# Side-chain swaps in a minibinder against RuvA

The site on the Holliday junction branch migration protein RuvA from Helicobacter typhlonius poses a mixed chemical problem. Nonpolar proline, methionine and leucine side chains lie among hydroxyl groups, lysines and the backbone of a glycine-containing loop. A binder has to cover the nonpolar surface without stranding the polar groups.

Target sequence: MSMNLIIGLRGITRKIEPMFVELDVGGVIYGVQMSLNATTSLKSQVDSQSHSEVRILCTHIIREDAHLLFGFIEDMERQTFERLIKINGVGPKVALAILSTYTPTHFATIIANKDIDALKKVPGIGPKSAGKIMVDGVVVKYF

Starting 71-residue minibinder: RVYRFRLQVEADDEFEIAQKVLQFLRDVAEELADEDDDFVYDFVEVLRQAYEGGLEPLGDNRYELRFEIPQ

All structures and effects on binding described here are computed, and none has been checked by experiment. Each variant is made from, and compared with, the best design so far.

## F15R+D42E+F43L

F15R+D42E+F43L scores below the starting design and is dropped. Binder Phe15, in helix 1, originally rests against target Ile16, Glu17, Pro18, Thr39, Thr40 and Lys43. Binder loop residue Asp42 forms a salt bridge with target Lys93, and Phe43 in helix 2 meets target Met19. The variant cannot be placed reliably. A positive charge beside target Lys43 may be unfavorable, but no swap is isolated.

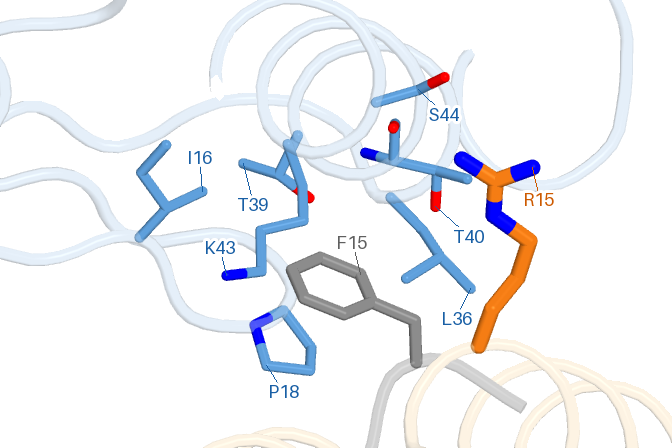
F15R is overlaid on the earlier design's pose, with the old side chain gray, the new one orange and target residues, including Pro18, Thr39 and Lys43, blue. These views use one predicted model apiece and draw its polar contacts as dashes; some don't hold up in repeat predictions, and the text doesn't count them.

## R26Q

R26Q outperforms the starting design in silico and is carried forward. In binder helix 1, Arg26 contacts target Thr101, Lys121 and Pro123, whereas Gln26 keeps only Lys121. Binder Phe43 also gains target Pro123. A plausible explanation is that glutamine stays polar while removing a positive charge next to a lysine.

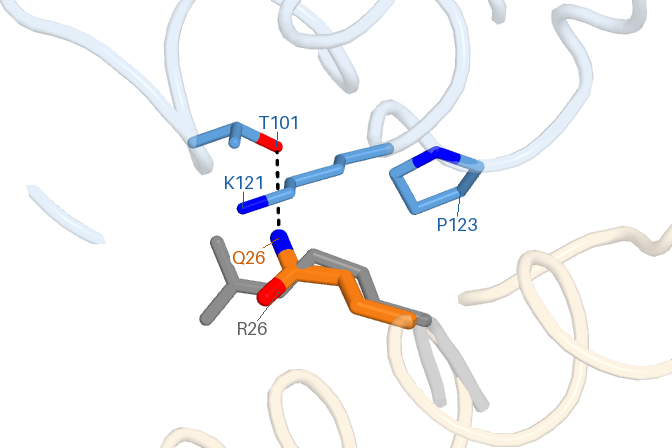
R26Q is shown with target Thr101, Lys121 and Pro123.

## L22N+V40N

L22N+V40N is expected to help, and both swaps are kept. In binder helix 1, Leu22 lies against target Pro123, while Asn22 only grazes that area. Binder loop residue Val40 has no lasting contact, but Asn40 hydrogen-bonds to target Ser129 and the Gly126 backbone. Binder Gln19 gains a hydrogen bond to target Thr40, and binder Leu25 reaches target Pro123. The added polar pairing may account for the gain.

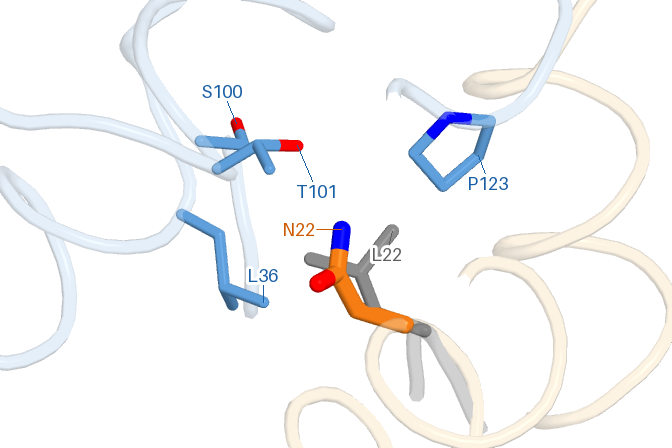
L22N is shown with target Leu36, Ser100, Thr101 and Pro123.

## Q19E+Q26M+A33L

Q19E+Q26M+A33L scores far below the best design so far and is discarded. All three swaps lie in binder helix 1, where Gln19 meets target Leu36 and Thr40, Gln26 meets target Thr101 and Pro123, and Ala33 meets target Pro127. With no dependable model of the complex, the effects of added charge, lost amides and extra bulk cannot be separated.

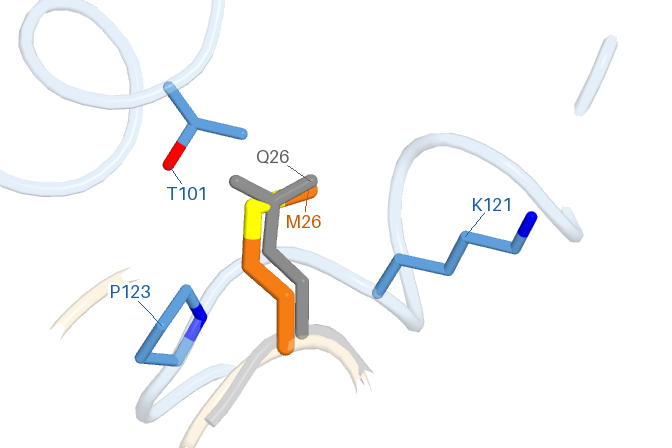
Q26M appears beside target Thr101, Lys121 and Pro123.

## Q19R+L25K+D36L+F39Y

Q19R+L25K+D36L+F39Y underperforms badly in silico and is not kept. Beforehand, binder Gln19 hydrogen-bonds to target Thr40 and binder Leu25 covers target Pro123. In the binder loop, Asp36 skims target Pro127 and Phe39 pairs its backbone with target Gly126. The variant's placement is uncertain, though new positive charges may suit this lysine-rich site poorly.

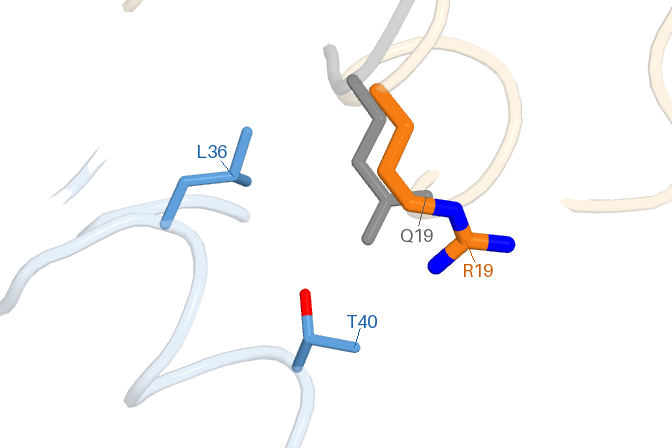
Q19R appears beside target Leu36 and Thr40.

## D38N+F39Y+Q71L

D38N+F39Y+Q71L scores above the best design so far and replaces it. In the binder loop, Asn38 stays against target Lys128 but gives up the aspartate's salt bridge. Binder Tyr39 keeps the backbone hydrogen bond to target Gly126 and adds packing along Ile125, Gly126 and Pro127. Binder position 71, in strand 3, stays off the interface.

Elsewhere, binder Asn22 gains a hydrogen bond to target Thr101, while binder Gln19 and Asn40 lose theirs to target Thr40 and Gly126, respectively. Closer loop packing may outweigh the losses. F39Y also occurs in the preceding variant, a reminder that a poor combination can contain an acceptable swap.

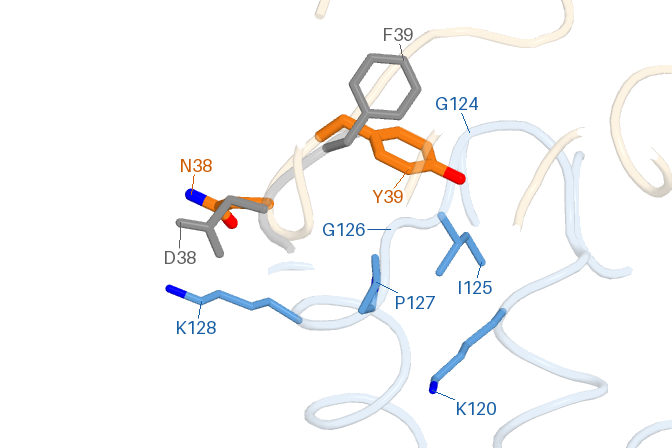
F39Y and D38N are shown with target Lys120 and Gly124 through Lys128.

## L25I+N40L+V44W

L25I+N40L+V44W is expected to hurt greatly and is set aside. Before the swaps, binder Leu25 contacts target Pro123, binder Asn40 brushes target Gly124 and Ser129, and Val44 in binder helix 2 sits against target Met19. The variant yields no trustworthy binding geometry. Tryptophan may be too large for the space valine occupies, although the other swaps could contribute.

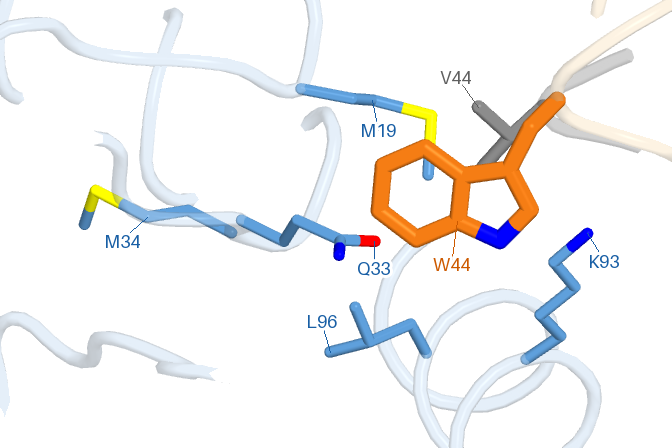
V44W is drawn with target Met19, Gln33, Met34, Lys93 and Leu96.

## N22A+Q26N+Y41H

N22A+Q26N+Y41H scores far below the best design so far and is dropped. Alanine removes the binder Asn22 amide that hydrogen-bonds to target Thr101, and Q26N shortens a side chain that reaches target Thr101 and Lys121. Histidine replaces binder loop residue Tyr41, which lies over target Pro123 and hydrogen-bonds to Gly124. Several neighboring contacts may weaken together, but the new complex is too uncertain to tell.

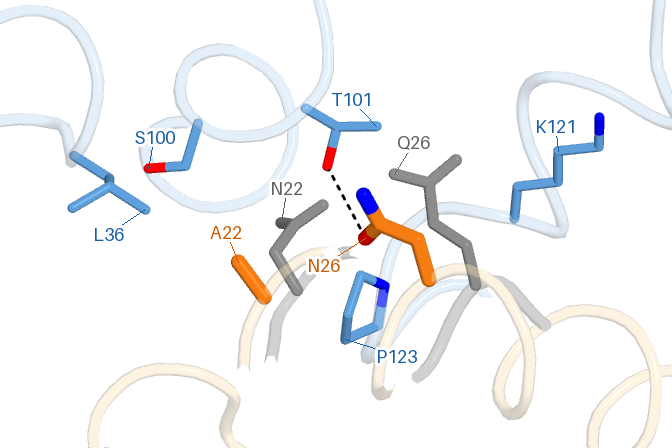
Q26N and N22A are drawn with target Leu36, Ser100, Thr101, Lys121 and Pro123.

## F15H+A29S+D42L

F15H+A29S+D42L underperforms by a wide margin in silico and is discarded. Binder His15 keeps the phenylalanine's neighbors and adds hydrogen bonding to target Thr39. In helix 1, Ser29 turns a glancing contact into hydrogen bonds with the backbone of target Lys120 and Lys121. However, binder Leu42 meets target Lys93 with no complementary charge, and binder Asp37 loses its backbone pairing with target Lys128. The new hydrogen bonds may not repay these losses and the cost of taking polar groups out of water.

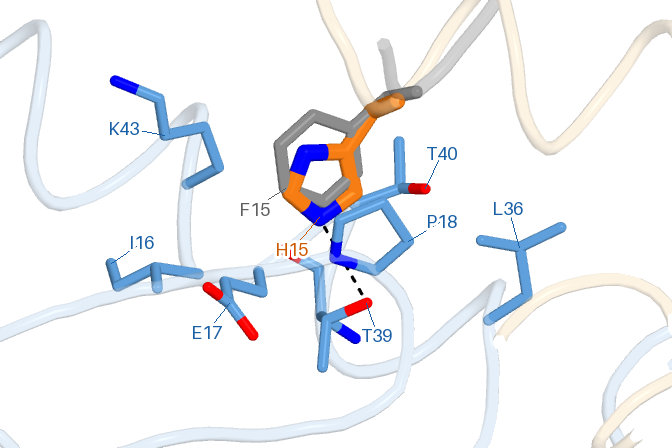
F15H is shown among target residues including Pro18, Thr39, Thr40 and Lys43.

## Y41D

Y41D alone is expected to hurt severely and is not kept. Binder Tyr41 covers target Pro123 and Gly124 and hydrogen-bonds to the Gly124 backbone, whereas Asp41 scarcely reaches that glycine. Binder Asn22 also loses target Thr101 and Pro123, and binder Ala33 loses target Pro127. A short carboxylate is a poor substitute for a ring against proline, and the wider losses suggest that the ring helps seat the binder.

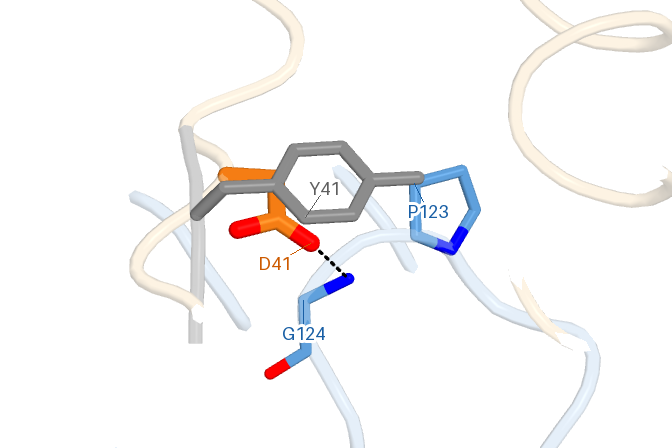
Y41D is shown with target Pro123 and Gly124.

## D27E+V44A+Q49D+Y51F

D27E+V44A+Q49D+Y51F outperforms the best design so far in silico, and all four swaps are carried forward. In binder helix 2, Ala44 retains target Met19 and Phe51 retains target Pro18. Binder helix positions 27 and 49 have no persistent target contact before or after. Binder Tyr39 gains target Gly124, and binder Phe43 gains target Ser100. Trimming side chains may let helix 2 settle closer, but no single swap can be credited.

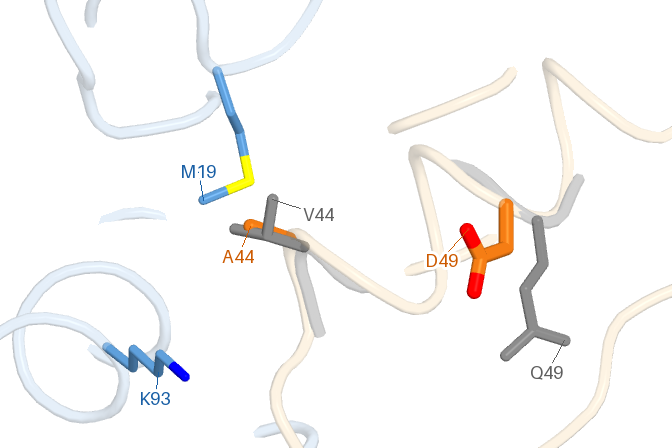
V44A and Q49D appear with target Met19 and Lys93.

## A18S+N22Y+L25I+A33Y

A18S+N22Y+L25I+A33Y scores far below the best design so far and is set aside. Along binder helix 1, Ser18 keeps target Pro18 and Leu36, and Ile25 keeps target Pro123. Binder Tyr22 still hydrogen-bonds to target Thr101 and extends to Leu36, Ala97 and Ser100, while binder Tyr33 adds target Lys120 and Gly126. Meanwhile, binder Gln26 loses target Thr101 and Lys121, and binder Asp37 loses backbone pairing with target Lys128. The large rings may gain their contacts by displacing neighbors.

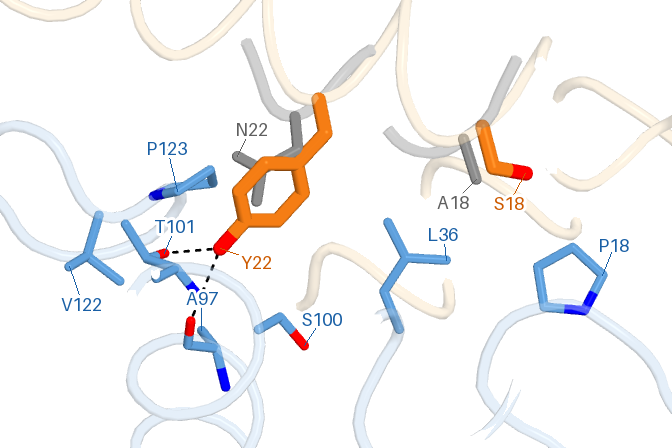
N22Y and A18S appear with target residues including Pro18, Leu36, Thr101 and Pro123.

## D36N+N40R+Y41F

D36N+N40R+Y41F scores about level with the best design so far and is not adopted. In the binder loop, Asn36 makes no steady contact, and Arg40 replaces faint contacts with packing against target Ser129 and a hydrogen bond to the Gly89 backbone. Binder Phe41 loses the tyrosine's side-chain hydrogen bond but still covers target Pro123 and pairs backbones with Gly124. Together with Y41D, this suggests that the ring matters more than its hydroxyl, although Arg40 could mask a loss.

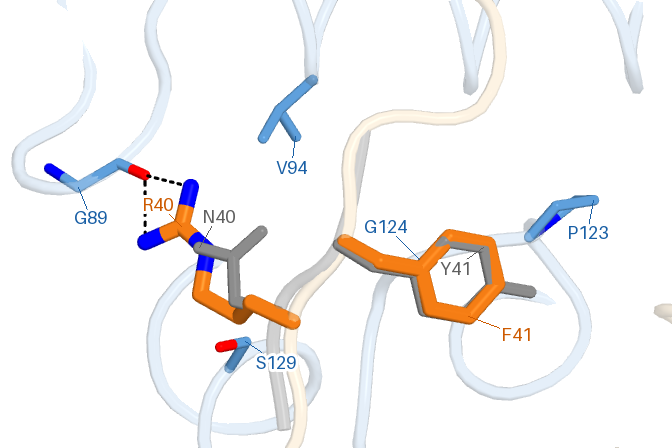
Y41F and N40R are drawn with target Gly89, Val94, Pro123, Gly124 and Ser129.

## R1G+Y3R+I69V

R1G+Y3R+I69V is expected to help and is carried forward. Binder positions 1 and 3 lie in strand 1 and position 69 in strand 3. None engages the target consistently before or after, so the contacts do not explain the gain.

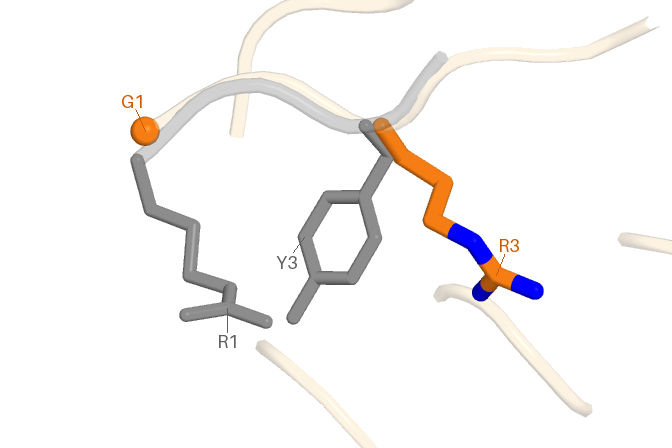
R1G and Y3R are shown, with no target residue close enough to draw.

## E14Q+F15L+D37E

E14Q+F15L+D37E is expected to make little difference and is not adopted. Gln14 in binder helix 1 keeps target Pro18. Binder Leu15 holds target Pro18, Thr39 and Lys43 but gives up Ile16, Glu17 and Thr40, and binder loop residue Glu37 loosens the contact with target Pro127. Binder Gln19 regains its hydrogen bond to target Thr40. A smaller nonpolar side chain at position 15 seems tolerable in this combination.

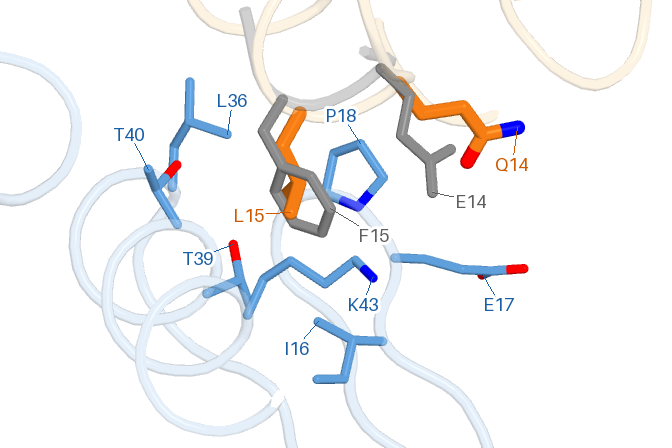
F15L and E14Q are shown with target residues including Pro18, Thr39 and Lys43.

## D12R+V28S

D12R+V28S roughly matches the best design so far in silico and is not kept. The swaps reverse a charge in a binder loop and make a helix 1 position more polar. Neither position has a stable target contact in either design, which fits the neutral result.

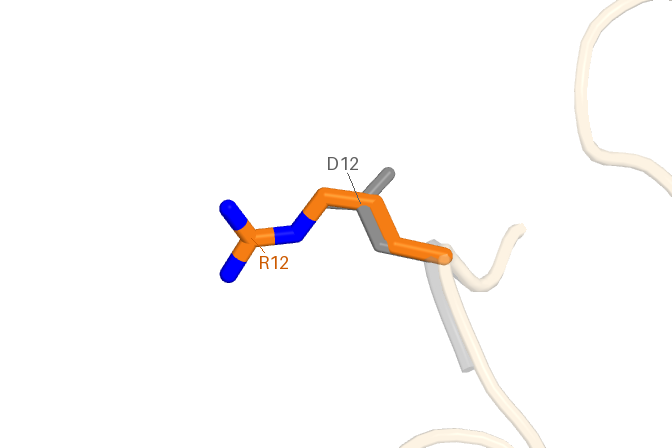
D12R is shown, with no target residue in drawing range.

## A50L+D60G

A50L+D60G scores below the best design so far and is dropped. Binder positions 50, in helix 2, and 60, in a loop, stay off the interface. Even so, binder Asn22, Gln26 and Ala33 lose target Pro123, Lys121 and Pro127, respectively, while contacts form with target Ala97 and Ser100. Added bulk or loop flexibility may shift the binder indirectly.

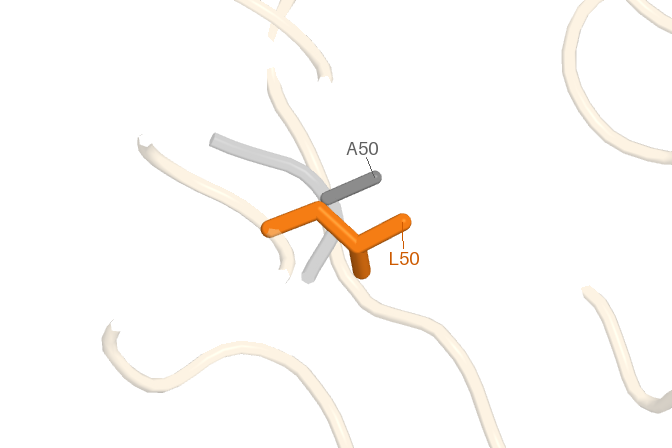
A50L is shown, with no target residue near enough to include.

## The final design and what the predictions favor

The best design overall combines R26Q, L22N+V40N, D38N+F39Y+Q71L, D27E+V44A+Q49D+Y51F and R1G+Y3R+I69V. It scores far above the start, and its interface is predicted with confidence.

Final sequence: GVRRFRLQVEADDEFEIAQKVNQFLQEVAEELADEDDNYNYDFAEVLRDAFEGGLEPLGDNRYELRFEVPL

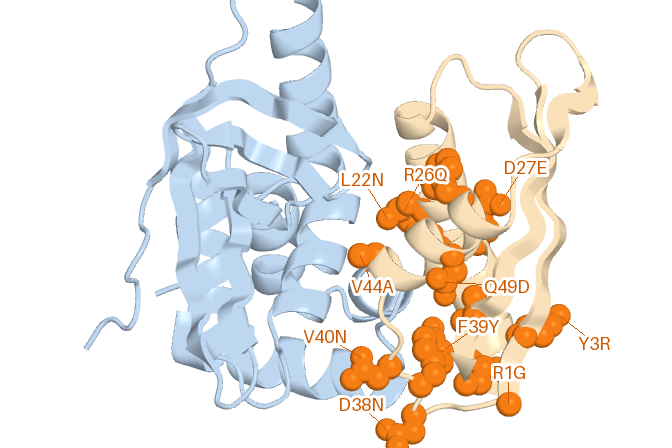
The final complex is shown with the target pale blue, the binder pale orange and side chains that differ from the start as orange spheres.

The predictions favor nonpolar cover for the patch around target Pro18, Met19 and Leu36, supplied by binder Phe15, Ala18, Phe43, Ala44, Leu47 and Phe51. Position 15 appears to accept phenylalanine or leucine, and position 44 appears best kept small.

Along the target loop from Pro123 to Gly126, they favor backbone hydrogen bonds from binder positions 39 and 41, backed by six-membered aromatic rings. Nearby, neutral amides at binder positions 22 and 26 suit target Thr101 and Lys121, binder Leu25 covers target Pro123, and binder Asp42 complements target Lys93.

The clearest things to avoid, each tested alone, are aspartate in place of the ring at binder position 41 and arginine in place of glutamine at 26. Combined swaps argue more tentatively against arginine or histidine at 15, charges at 19 and 25, and large rings at 22, 33 and 44. Extra contacts are not favored in themselves, particularly when established ones are lost in exchange.